# Side-chain changes in a minibinder against a helix-turn-helix regulator

The target was a bacterial helix-turn-helix transcriptional regulator.

Target sequence: MTTNKTVAKGIRDLEDLDAVFEALAHRSRRTILSILLIRGGAMTSRDIADRFSCAWATTSRHLGVLKNAGLVSVELDGREHIYRLNRDRLVTVAGGWIDRFRS

Starting binder sequence: SDDDFDDDDFDNDDVSDDDEAAVMAVVSLKIAVRRSGMTSEAIRRGLRALERMRRYFEAQGFNIAKYVAEDLMDVLRRA

Computed backbone of the complex, before any changes:
Amino acid sequence: MTTNKTVAKGIRDLEDLDAVFEALAHRSRRTILSILLIRGGAMTSRDIADRFSCAWATTSRHLGVLKNAGLVSVELDGREHIYRLNRDRLVTVAGGWIDRFRS
Amino acid sequence: SDDDFDDDDFDNDDVSDDDEAAVMAVVSLKIAVRRSGMTSEAIRRGLRALERMRRYFEAQGFNIAKYVAEDLMDVLRRA
Repeated sequence: MTTNKTVAKGIRDLEDLDAVFEALAHRSRRTILSILLIRGGAMTSRDIADRFSCAWATTSRHLGVLKNAGLVSVELDGREHIYRLNRDRLVTVAGGWIDRFRS
Repeated sequence: SDDDFDDDDFDNDDVSDDDEAAVMAVVSLKIAVRRSGMTSEAIRRGLRALERMRRYFEAQGFNIAKYVAEDLMDVLRRA
């Protein structure tokens, strides 16, 4: 029982790792994360799209990938979807994996 | 909406190598100001550097980096 739960959690942790690194493996998505980091708070999807020359649909698709990887959260504030960087998840998942290789 | 991309379209985003590198320079400046303790002097030096960066990015056509520099200037002015 305990061993099965440990293996199942390990598989979920690997799936989280895959999702996070796949999301980071795109220039536009890394740029979105940098924009959110600089602003230090929440941004609407329109605010984010205004920093890009990309079409709205392209920005929305990238935000969806980031959300599904847990790297951003979204909430509804009035009529606007508000995106916020999830710094703790990025550091824990990607940073934690990288830290295994530190001397 | 227009989510109908194949894999090749995914790699053809508008963010150039130069613009991405310029954005990372702005992030590095943010980190440097924070490491200096966000003192009035560190903020003033940071704002002067950001204004020089913003003008350079505008001249080079690094539009994303220009907007990101302006965003950081706004953040630092409120600090």

All structures and binding effects described here were predicted by computation, and none was measured.

## Mutant 1: K30->R, R48->A, Y67->K

Predicted binding was improved over the starting design, and this mutant became the reference. In the binder's second helix, K30 had lain against target I38; arginine also reached L37, despite approaching the positive target R87. Binder position 67 kept its contact with target R51, and position 48 had no stable contact either way. The broader hydrophobic contact may have helped, but the changes were not separated.

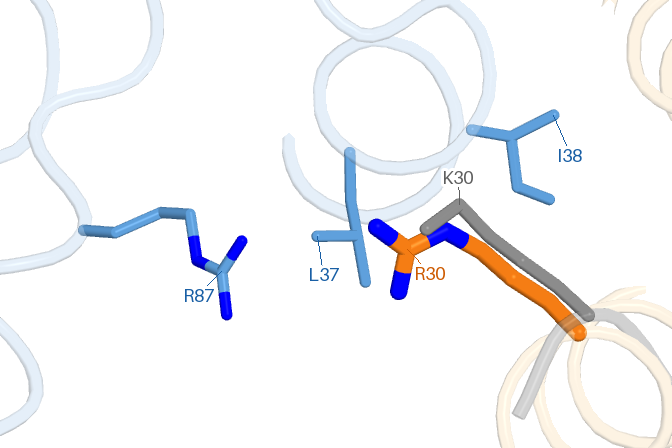
Binder K30->R with target L37, I38 and R87; close-ups show old side chains in gray, new ones in orange and target residues in blue. The close-ups each come from a single predicted structure, whose polar contacts are dashed; a bond that most other predictions lack is treated as absent in the text.

## Mutant 2: F10->L, V23->L, R30->P

This mutant scored far below the reference and could not be placed reliably on the target. Binder F10 had rested on target R61, V23 had grazed S34, and binder R30 had covered L37 and I38. Proline lacks a backbone amide hydrogen and may have distorted the second helix, though the leucines could have contributed.

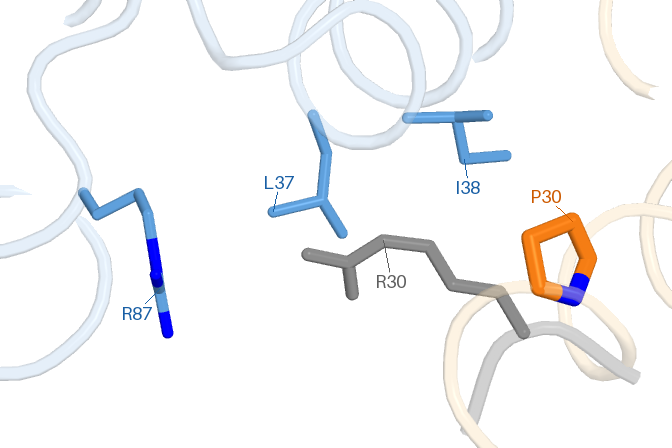
Binder R30->P with target L37, I38 and R87.

## Mutant 3: F10->Y, E20->Q

Predicted binding was essentially unchanged, so the reference stayed. Binder E20 had formed salt bridges with target R27 and R30. Glutamine gave these up but still lay against R27 and hydrogen-bonded to target T31, perhaps compensating. Binder Y10 only brushed target H26 and R61, and binder V15 lost its hold on R27.

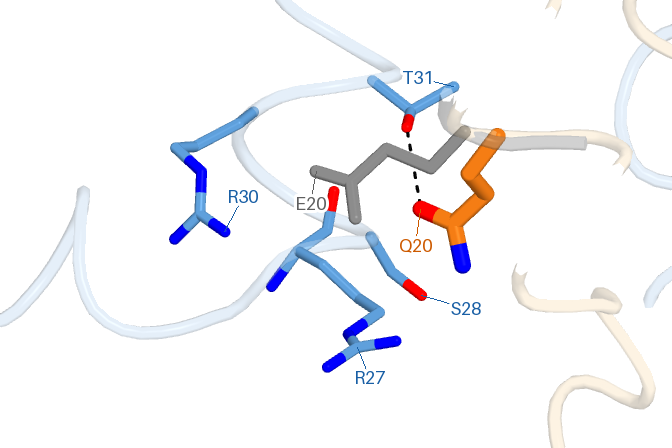
Binder E20->Q with target R27, S28, R30 and T31.

## Mutant 4: F10->W, D13->S, D14->Y

These changes were predicted to be harmless but brought no gain. Binder W10 leaned on target T58 instead of R61. In the binder's loop, S13 lost the aspartate's hydrogen bond to target S28, and Y14 exchanged a glancing contact with C54 for one with S28. That hydrogen bond appeared dispensable.

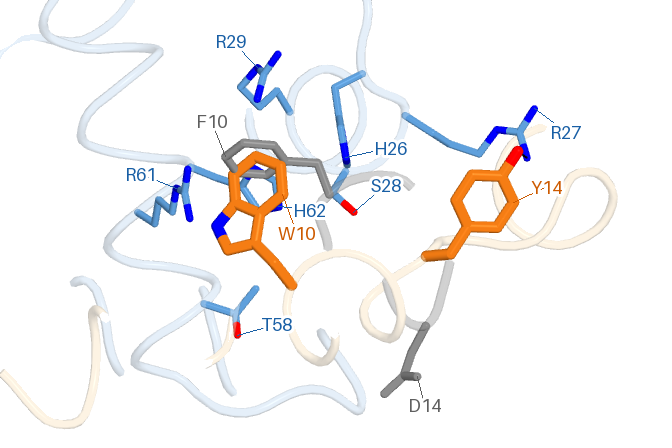
Binder D14->Y and F10->W with target residues including H26, S28, T58, R61 and H62.

## Mutant 5: E20->D, V68->F

Predicted binding was much weaker, with no dependable bound arrangement. Aspartate kept the charge of binder E20 but offered less reach toward target R27 and R30. In the fourth helix, phenylalanine may have crowded the spot where binder V68 met target I38. Either could have been responsible.

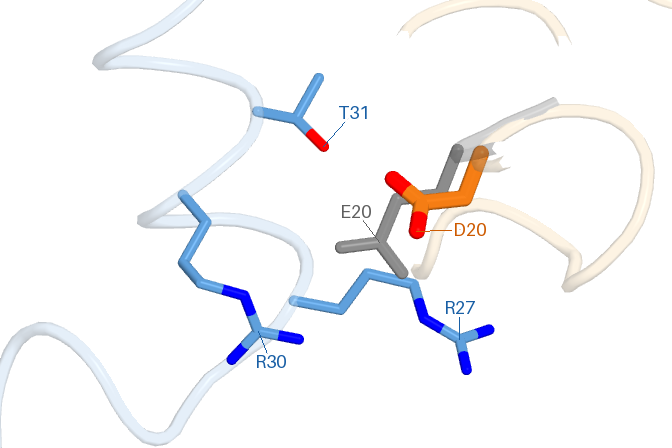
Binder E20->D with target R27, R30 and T31.

## Mutant 6: V27->M, D71->R

This pair was predicted to be very harmful, and the binder's placement became uncertain. Binder D71 had lain against target R39 and formed a salt bridge with R51, so arginine there plausibly brought repulsion. Methionine may also have been too long for binder V27's place against target I38.

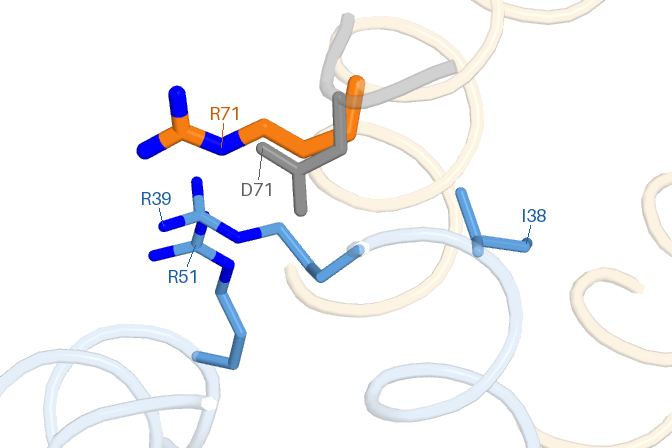
Binder D71->R with target I38, R39 and R51.

## Mutant 7: D9->Q, D13->R, V15->A

Predicted binding was sharply reduced. The binder shifted, and none of the new residues held a stable contact. Binder D9 had paired with target R61, and D13 had hydrogen-bonded to S28. Binder V15 had nestled against target R27, S28 and F52, with a backbone hydrogen bond to R27. Shrinking it while removing negative charge may have released the loop.

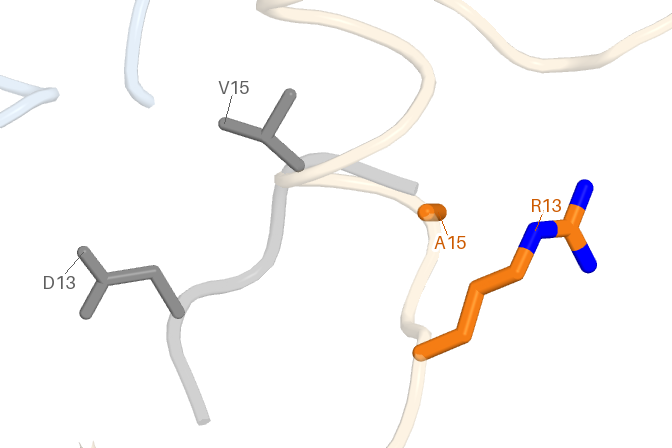
Binder V15->A and D13->R, with the old binder laid onto the new pose and no target residue near enough to draw.

## Mutant 8: F10->M, D14->Y

The mutant scored level with the reference and was not kept. Binder F10's contact with target R61 disappeared, as did D14's light touch on C54, while binder D13 settled against target T58. Neither lost contact seemed to matter much.

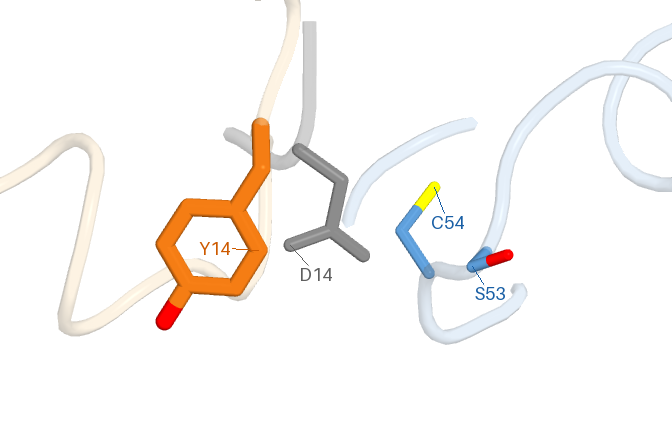
Binder D14->Y with target S53 and C54.

## Mutant 9: F10->D, D13->R

Predicted binding was again about unchanged, although binder position 10 lost target R61 and position 13 lost its hydrogen bond to S28. Since D13->R was tolerated here, the drop in mutant 7 more likely involved V15->A or D9->Q.

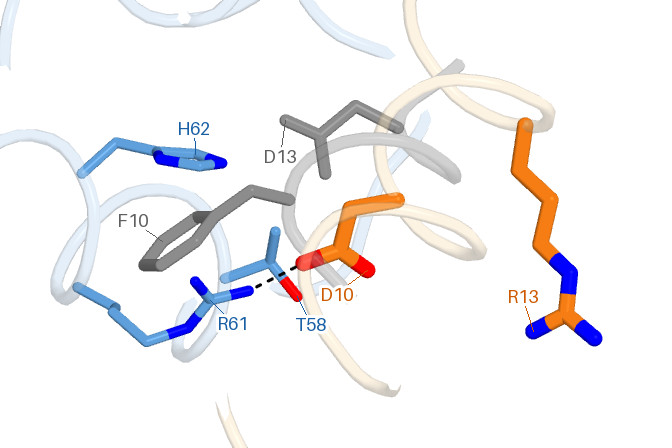
Binder F10->D and D13->R with target T58, R61 and H62, the old binder laid onto the new pose.

## Mutant 10: D17->K, I64->V

Predicted binding was stronger, and both changes entered the reference. Binder D17's salt bridge with target R27 gave way to a lysine near that same positive charge, which would ordinarily be unfavorable. In the fourth helix, binder V64 sat on target F52 as isoleucine had. These contacts did not explain the gain.

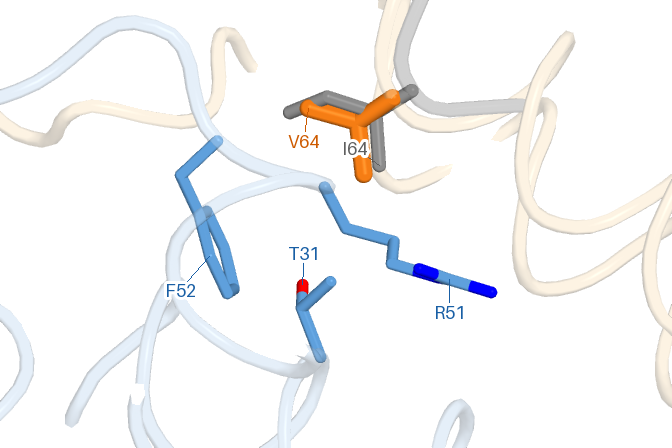
Binder I64->V with target T31, R51 and F52.

## Mutant 11: D7->N, S16->T, K67->E

The mutant scored alongside the reference, which was retained. Binder K67 had lain along target R51 and hydrogen-bonded to the backbone of D50; glutamate only skimmed R51, despite its complementary charge. Binder position 7 lost a faint contact with target R61, and position 16 stayed marginal at R27.

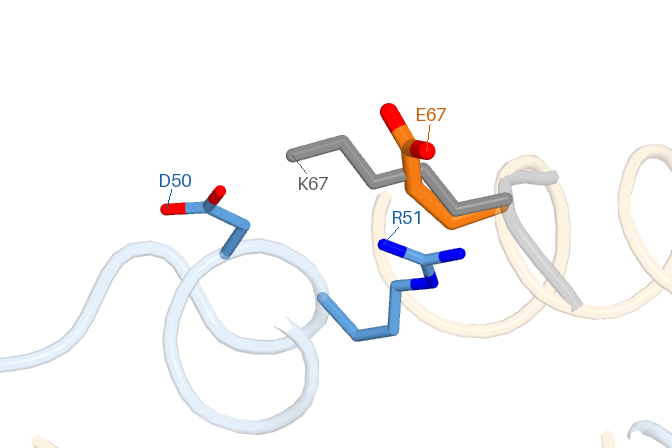
Binder K67->E with target D50 and R51.

## Mutant 12: D8->V, E20->R

Predicted binding fell far below that of the reference. Binder position 8 had no lasting contact before or after, whereas R20 replaced the salt bridges to target R27 and R30 with a like charge beside R27. The binder moved, its D14 losing a hydrogen bond to target S28 and its V15 leaving R27. Since glutamine had been tolerated at position 20, repulsion seemed a likelier cause than the missing salt bridges alone.

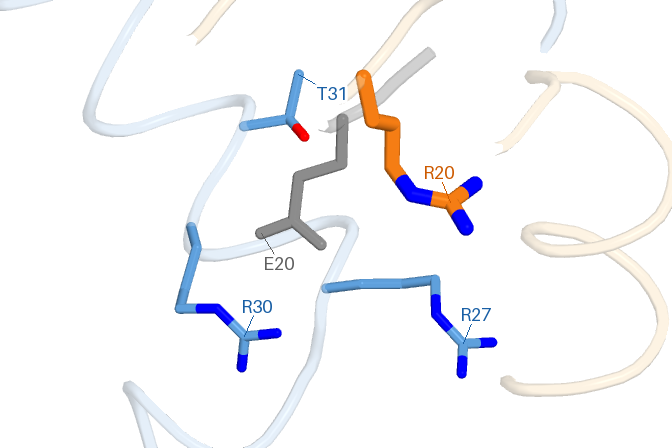
Binder E20->R with target R27, R30 and T31.

## Mutant 13: S16->E, V75->M

Together these were predicted to be strongly harmful. Binder S16 had only grazed target R27, and V75 had been similarly peripheral at I38 and R39. Glutamate made no stable contact and methionine just reached I38, while the binder shifted and its V15 came off target R27. Such light original contacts left the size of the loss unexplained.

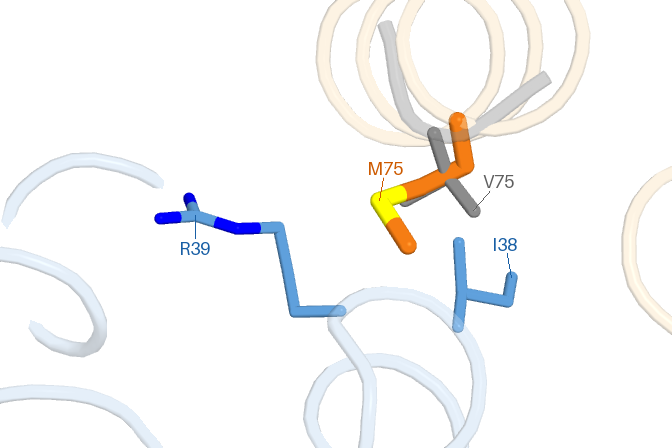
Binder V75->M with target I38 and R39.

## Mutant 14: V27->L, R30->V

The mutant scored far below the reference. Binder V27 and R30 had both pressed on target I38, with the arginine also covering L37. In the shifted complex, L27 met L37 instead and V30 hardly reached I38. Binder D14 gained contacts with target H26 and H62, and V23 with T31, but these apparently could not offset the looser grip on I38.

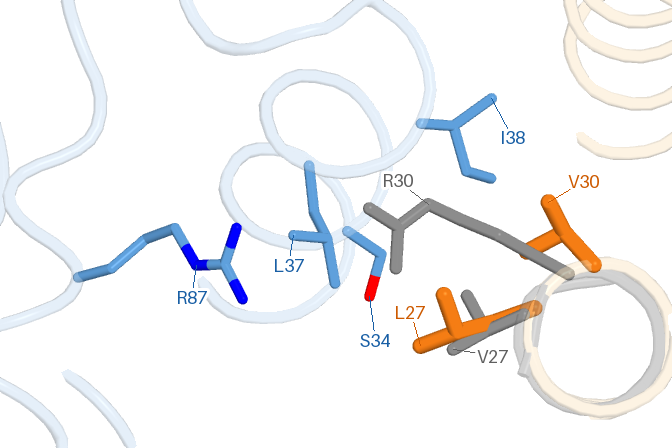
Binder V27->L and R30->V with target S34, L37, I38 and R87.

## Mutant 15: F10->Y, D14->L

Predicted binding was improved, making this the new reference. Binder D14 had hydrogen-bonded to target S28 and lain against F52 and C54. Leucine bonded to S28 through the backbone and packed among S28, F52, T58, T59 and H62. As the binder shifted, its V23 met target T31, while V15 gave up F52 and its hydrogen bond to R27. Neither residue at binder position 10 held a contact, so leucine's nonpolar packing was the likelier source of the gain.

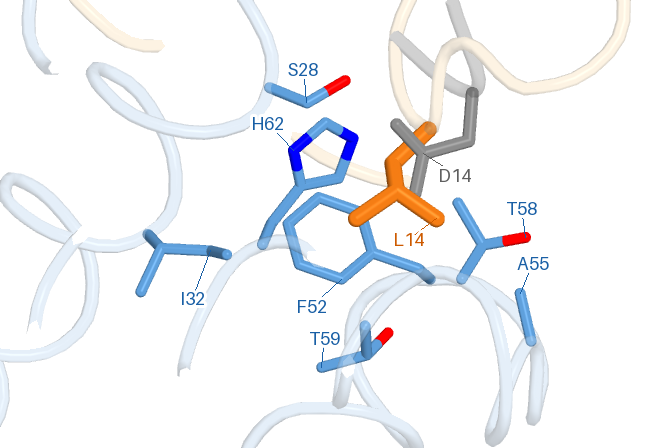
Binder D14->L with target residues including S28, F52, T58, T59 and H62.

## Mutant 16: L14->V, K17->M

Predicted binding was reduced, and neither change was kept. Binder V14 touched target F52 and C54 but lost S28, T58, T59 and H62, suggesting that valine was too short. Binder M17 only brushed target R27, where lysine had packed. Binder V15 recovered its earlier contacts and D13 met target H26, while V23 left T31.

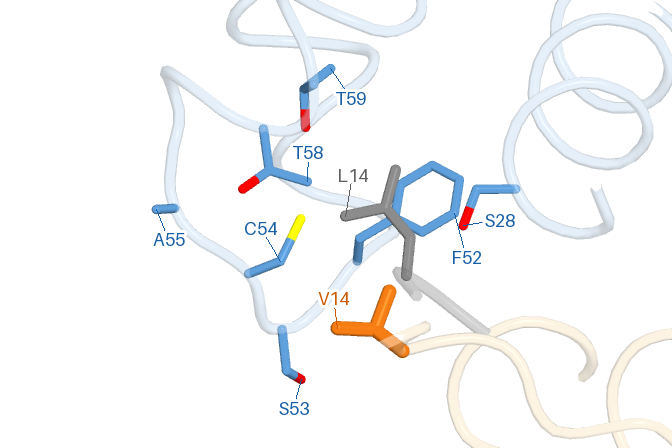
Binder L14->V with target residues including S28, F52, C54, T58 and T59.

## The final design

Mutant 15 was the best overall, with a confidently modelled interface and far stronger predicted binding than the start. It carried F10->Y, D14->L, D17->K, K30->R, R48->A, I64->V and Y67->K.

Final sequence: SDDDFDDDDYDNDLVSKDDEAAVMAVVSLRIAVRRSGMTSEAIRRGLAALERMRRYFEAQGFNVAKKVAEDLMDVLRRA

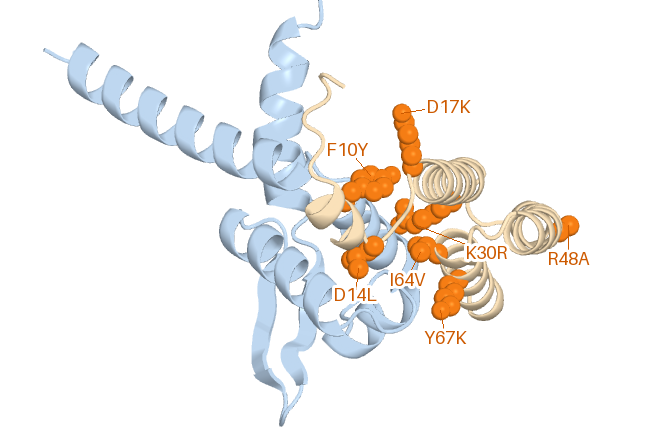
The final complex, with the target pale blue, the binder pale orange and side chains differing from the start as orange spheres.

## What the predictions favored against this target

The predictions favored hydrophobic cover of target I38 by binder V27, V68 and L72, with a long arginine at binder position 30 extending to L37. Around target F52, they favored valine at binder position 64 and leucine at 14, the latter also reaching S28, T58, T59 and H62. Neither valine nor tyrosine at 14 appeared in an improved mutant. Binder V23 added contact with target T31.

The target's arginines were met by binder E20, paired with R27 and R30, and D71, paired with R51 and lying against R39. Glutamine was tolerated at 20. Charge alone was an unreliable guide, since the favored design placed binder K17, as well as V15, against target R27, and K67 against R51. Binder positions 10 and 13 accepted varied side chains.

Because changes always came in groups, the cautions remained inferences. The predictions argued against arginine at binder positions 20 or 71, proline or valine at 30, and larger side chains at 27 or 68. E20->D, V15->A, S16->E and V75->M also appeared only in mutants with much weaker predicted binding.